# Designing a minibinder against a CopY family repressor

The target is a CopY family transcriptional repressor from Streptomyces.

Target sequence: MNGELGELEHAVMTRIWRWNRPVTVREVLNDLKKERSIAYTTVLTVMGNVHSKGWLRRSLDGRAFRYSPVSTRAVYSATLMNEAWSRSDSPAAALVALFDMMSAEQREAFHDTQRIIKAPGSASEDLPQHEVEVTADRG

Starting binder: SRPKELLRALMEDVERAVRAGSPEYEEKFDNLLGLAFEASGGNPEVVQAITKYSSPTEENVRKAKAIVEKVLQ

In silico complex, binder last:
């Protein structure tokens, strides 16, 4: 699936989504080392791959690259869900199957969301359009 | 290219830092690794090779520079 994160990439992104600020590779490394043995070069490579997948933007702030998330964790999850649904031979059948898999808590959350979402054209401040942008690196 | 131009500049920063015994050496070397990775088209072997020479000696910096110069070609 295009754009899906592996285990280590997800561990990195969980931290970046939580911090909600531009961070360096060193900062991510220092936090990961609290839980695992890991090399700087591994974290550098992983963050580079996540950037290439379009989930991180990168900027050169002075002499250091700083990474920030392109979107929220919720938007990342929504992107994966939409891609899976859109590839189905029968999207309606896939949604029915998904509803059958839902816990009672998930069904309740879904119903609440439907009541909040109004007819097409209503303002939706908390539900951005699906987008994944690759930011070109410019000097 | 822009990453390669910046990589040259960062290599010079690291060279100056090691000669000066600068407390900023580690940060400058980290920046060098990041640019070398990008300039090599995301090649992890380049980064692994350079990082072998991360200790702040002029000999190690010379060895790191040799690898960086291959990336710049």
């Amino acid at each position: 699936m295009n754009g899906e994160l592996g285990e280590l990439e997800h561990a990195v992104m969980t931290r970046i989504w939580r911090w909600n600020r531009p961070v360096t590779v060193r900062e991510v490394l220092n936090d990961l080392k609290k839980e695992r043995s890991i090399a700087y070069t591994t974290v550098l490579t992983v963050m580079g791959n996540v950037h290439s997948k379009g989930w991180l933007r990168r900027s050169l702030d002075g002499r250091a690259f700083r990474y920030s998330p392109v979107s929220t964790r919720a938007v990342y999850s929504a992107t994966l869900m939409n891609e899976a649904w859109s590839r189905s031979d029968s999207p309606a059948a896939a949604l029915v199957a998904l509803f059958d898999m839902m816990s009672a808590e998930q069904r309740e959350a879904f119903h609440d969301t439907q009541r909040i979402i109004k007819a097409p054209g209503s303002a939706s401040e908390d539900l951005p359009q699906h987008e994944v942008e690759v930011t070109a690196d410019r000097g | 290219s822009r990453p390669k131009e910046l990589l040259r500049a960062l290599m010079e920063d690291v060279e100056r830092a090691v000669r000066a015994g600068s407390p900023e050496y580690e940060e400058k070397f980290d920046n060098l690794l990041g640019l070398a990775f990008e300039a090599s088209g995301g090649n992890p072997e380049v980064v692994q090779a350079i990082t072998k020479y991360s200790s702040p000696t002029e000999e190690n910096v010379r060895k790191a520079k040799a690898i960086v110069e291959k990336v710049l070609q």

None of these binders has been made or tested, so all structures and binding effects are predictions.

## Mutant 1

Q: What happens when the binder changes from L to I at position 10 and D to A at position 13?

A: The mutant comes out behind its parent, the starting design, in the prediction. Both original residues touch target R63, and alanine cannot keep the aspartate's salt bridge, which may explain the setback. The new contacts are uncertain.

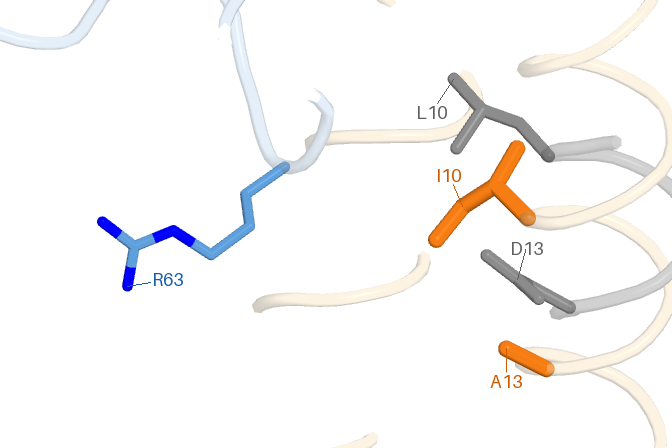
L to I at position 10 and D to A at position 13 near target R63, with old side chains gray, new ones orange and target residues blue. In every panel, a dashed line is a polar contact in that particular model; the text goes by what most predictions agree on, which may be fewer bonds.

## Mutant 2

Q: What does R to Q at position 2 do?

A: It scores about level, so the parent stays. Neither side chain makes lasting contact with the target.

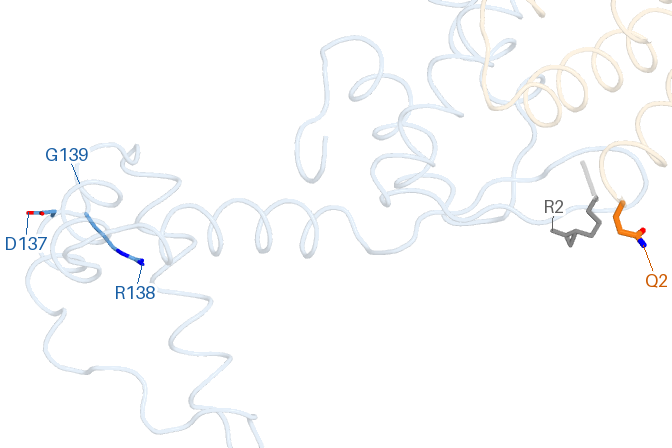
R to Q at position 2, with target D137, R138 and G139.

## Mutant 3

Q: How about R to E at position 2 with E to H at position 38?

A: This pair is inferior by the score. Binder E38 pairs with target R58 and rests against target F65. Mostly neutral histidine would likely lose that charge pairing, though the mutant cannot be placed reliably.

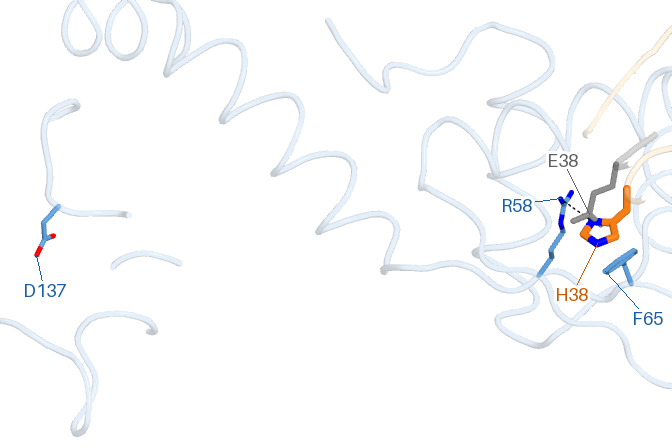
E to H at position 38, with target R58 and F65.

## Mutant 4

Q: What follows from N to D at position 31 and G to Y at position 34?

A: The prediction puts the mutant behind, with no dependable binding arrangement. Binder N31 lies against target R63 and A64, while binder G34 grazes target L44 and F65. Tyrosine may crowd that space, but its effect is not isolated.

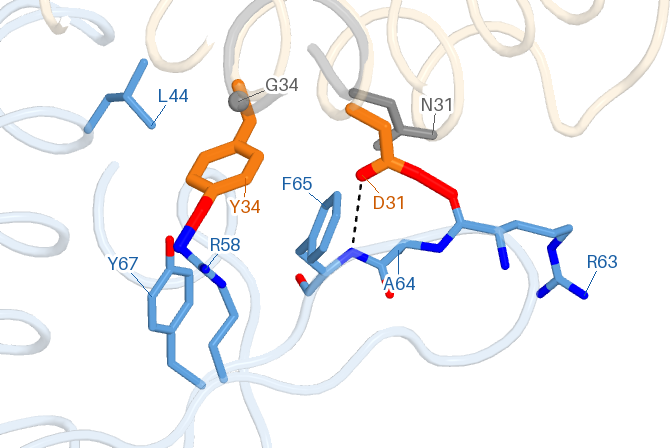
N to D at position 31 and G to Y at position 34, with target L44, R63, A64 and F65.

## Mutant 5

Q: How does D to M at position 13 fare with K to Y at position 28?

A: By the score, it is inferior. Its placement is unclear, but binder K28 has no stable contact to lose, so suspicion falls on removing binder D13's salt bridge to target R63.

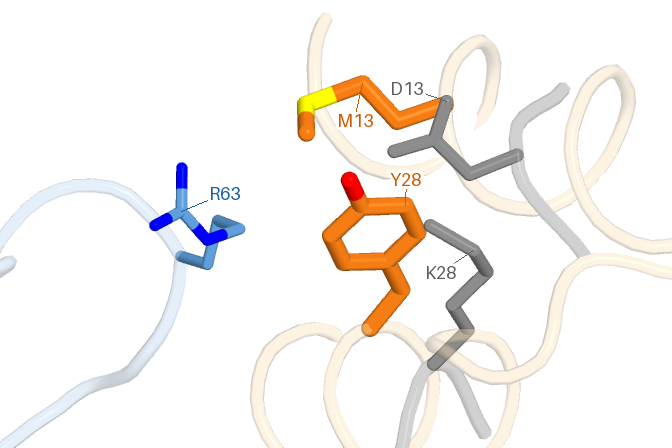
D to M at position 13 and K to Y at position 28, with target R63.

## Mutant 6

Q: What if R to E at position 2 accompanies E to F at position 38?

A: The mutant comes out behind, and its predicted interface is unreliable. Phenylalanine cannot form the salt bridge to target R58 and may be too bulky beside target F65. The charge reversal shared with mutant 3 could also matter.

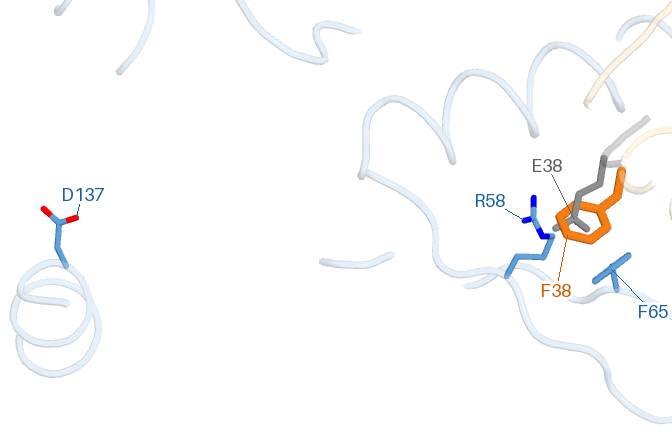
E to F at position 38, with target R58 and F65.

## Mutant 7

Q: What comes of G to L at position 34 and F to T at position 37?

A: The result is far inferior by the score, with no trustworthy geometry. Binder F37 covers target L44 and T45. Threonine offers much less nonpolar surface, while leucine adds bulk a helical turn away; either could hurt.

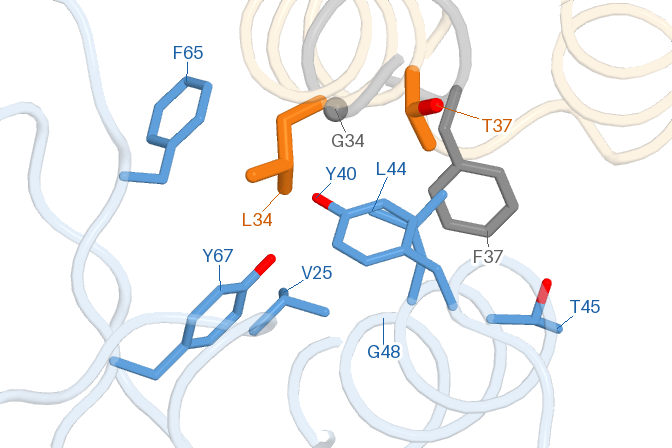
G to L at position 34 and F to T at position 37, with target L44, T45 and F65.

## Mutant 8

Q: And D to S at position 30 with N to D at position 31?

A: This mutant falls behind in the prediction. Binder D30 forms a salt bridge with target R26 and leans on target Y40. Moving the charge one residue along probably fails to replace that pairing, although the new contacts are unresolved.

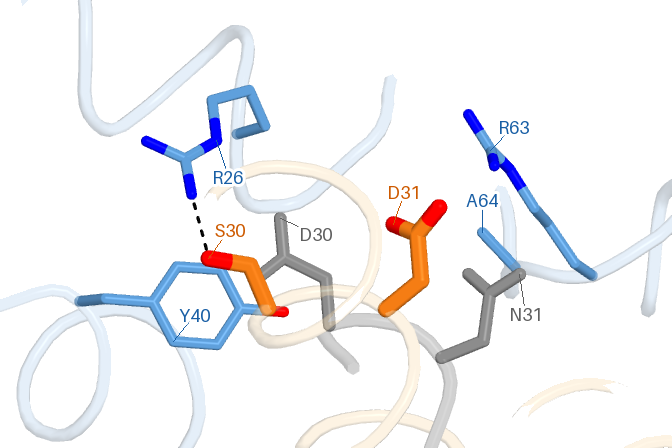
D to S at position 30 and N to D at position 31, with target R26, Y40, R63 and A64.

## Mutant 9

Q: What is the effect of G to Y at position 34 plus V to L at position 47?

A: The score rates it inferior. Binder V47 sits against target T41 and L44, and binder G34 also borders that leucine. Enlarging both may force the surfaces apart, but no reliable structure confirms this.

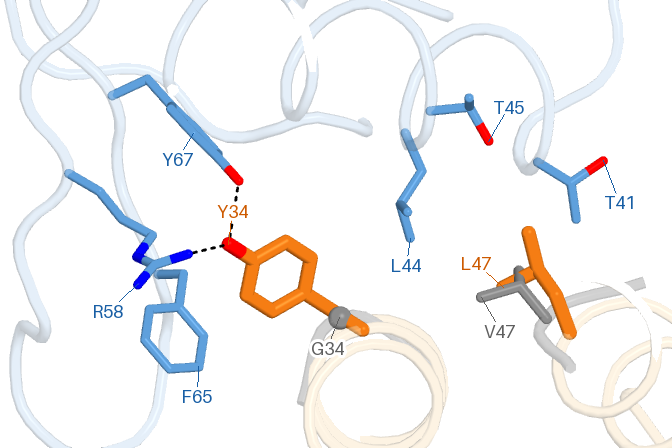
G to Y at position 34 and V to L at position 47, with target T41, L44 and F65.

## Mutant 10

Q: Where do L to W at position 10 and D to Y at position 30 leave the design?

A: Behind in the prediction, and without a clear binding mode. Large rings replace a leucine touching target R63 and an aspartate paired with target R26. Crowding and lost charge are both plausible causes.

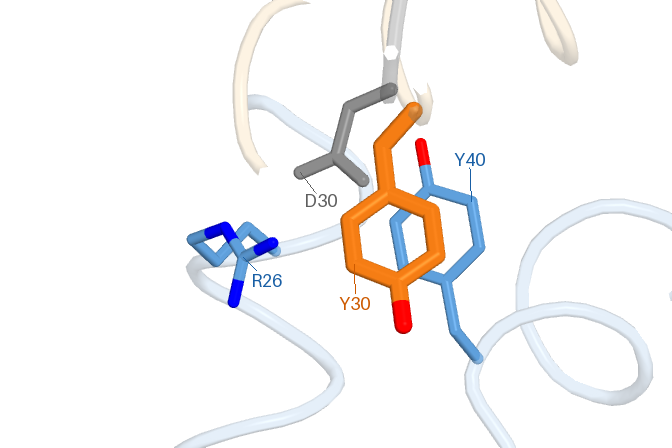
D to Y at position 30, with target R26 and Y40.

## Mutant 11

Q: How about L to A at position 10 with E to V at position 38?

A: This mutant comes out far ahead in the prediction and becomes the parent. Binder A10 only brushes target R63, which now also meets binder L35. Binder V38 retains contact with target F65 but gives up the salt bridge to target R58, so losing that bridge is unlikely to explain mutants 3 and 6 alone. Smaller side chains may let the helices settle, though neither mutation earns separate credit.

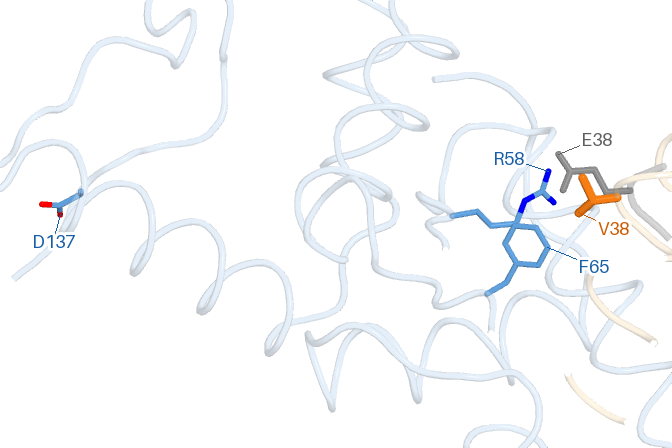
E to V at position 38, with target R58 and F65.

## Mutant 12

Q: What does G to I at position 34 do?

A: It is far inferior to the new parent by the score. Isoleucine presses on target L44 and F65, which glycine hardly reaches. Target R63 trades its salt bridge with binder D13 for one with binder E24 and lies near the like-charged binder K28, while binder E26 stops packing against target R26. The added bulk seems to shift the interface.

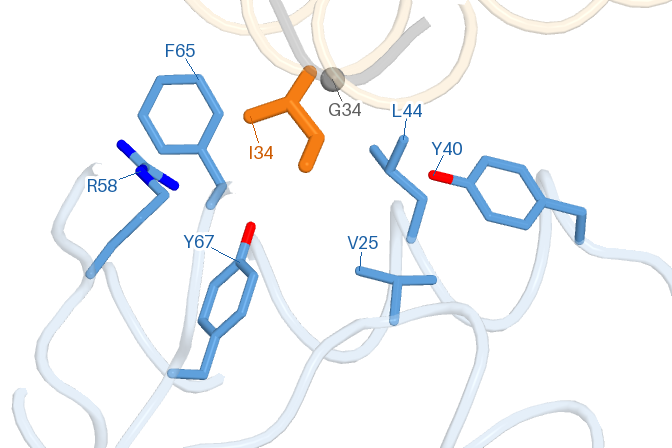
G to I at position 34, with target Y40, L44 and F65.

## Mutant 13

Q: What follows from T to A at position 51?

A: The mutant is superior by the score and takes over as parent. Threonine rests against target T41, whereas alanine just skims it. Trimming may relieve crowding, but the contacts alone do not explain the gain.

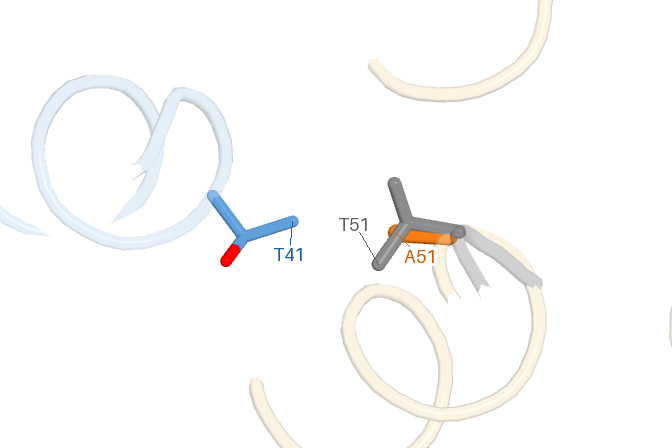
T to A at position 51, with target T41.

## Mutant 14

Q: What happens with G to D at position 34 and L to H at position 35?

A: The pair comes out ahead in the prediction and is carried forward. Unlike glycine, binder D34 hydrogen-bonds to target Y40 and packs against target F65. Binder H35 keeps leucine's contacts with target R63 and F65 and adds a hydrogen bond to that arginine's backbone. The arginine also shifts its packing from binder D13 to A10 and approaches the positive binder R16. The new hydrogen bonds may outweigh that repulsion, though their shares are unknown.

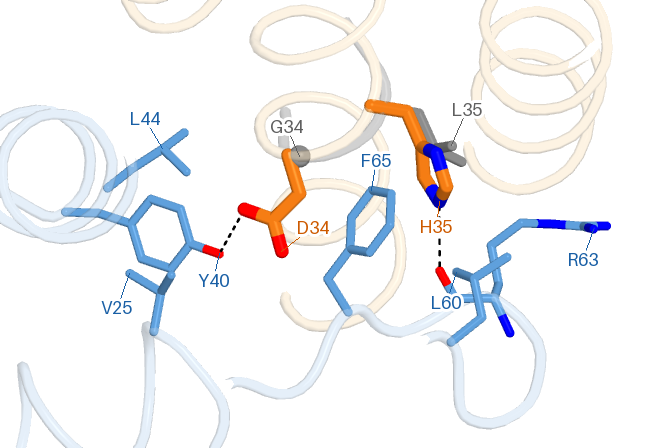
G to D at position 34 and L to H at position 35, with target Y40, R63 and F65.

## Mutant 15

Q: How does E to D at position 26 fare with H to F at position 35?

A: It roughly ties in the prediction and is not kept. The shorter acid loses its salt bridge to target R26. Phenylalanine adds contact with target L60 but drops the hydrogen bond to the target R63 backbone, which binder N31 now supplies. Binder A10 and N31 stop packing against that arginine. Gains and losses may cancel.

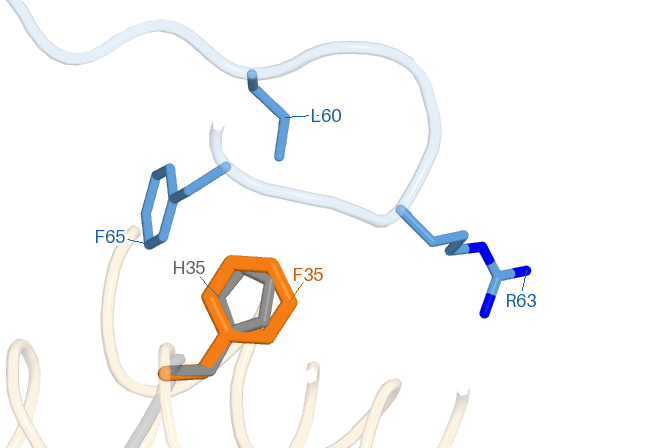
H to F at position 35, with target L60, R63 and F65.

## Mutant 16

Q: What comes of A to G at position 51 and E to P at position 58?

A: The score is about even, so the parent stands. Glycine, like alanine, scarcely reaches target T41, and binder position 58 holds no persistent contact either way. Binder L33 gains contact with target T41, without evident benefit.

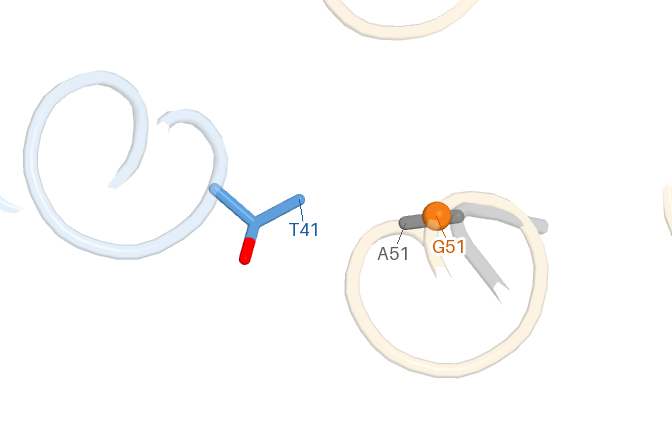
A to G at position 51, with target T41.

## What the target wants

Mutant 14 is the best design, far ahead of the start in the prediction and with a confidently modelled interface. It carries A10, D34, H35, V38 and A51.

Final binder: SRPKELLRAAMEDVERAVRAGSPEYEEKFDNLLDHAFVASGGNPEVVQAIAKYSSPTEENVRKAKAIVEKVLQ

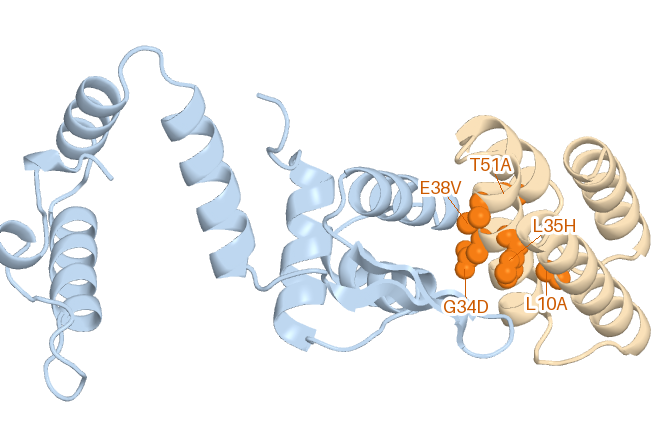
The final complex, with the target pale blue, the binder pale orange and side chains that differ from the start as orange spheres.

The predictions favor an interface centred on the binder's second helix. Acidic binder residues meet target arginines: E26 and D30 pair with R26, and D13 with R63. Nonpolar binder L33, F37, V38 and V47 cover target Y40, T41, L44, T45 and F65. Binder D34 and H35, favored together, hydrogen-bond to target Y40 and the R63 backbone.

Compact side chains are favored at binder positions 10, 38 and 51. The clearest thing to avoid is a bulky hydrophobic residue at position 34. Paired mutations also argue, less directly, against removing the acids at 13 and 30, shrinking binder F37, or putting rings at 10 and 38.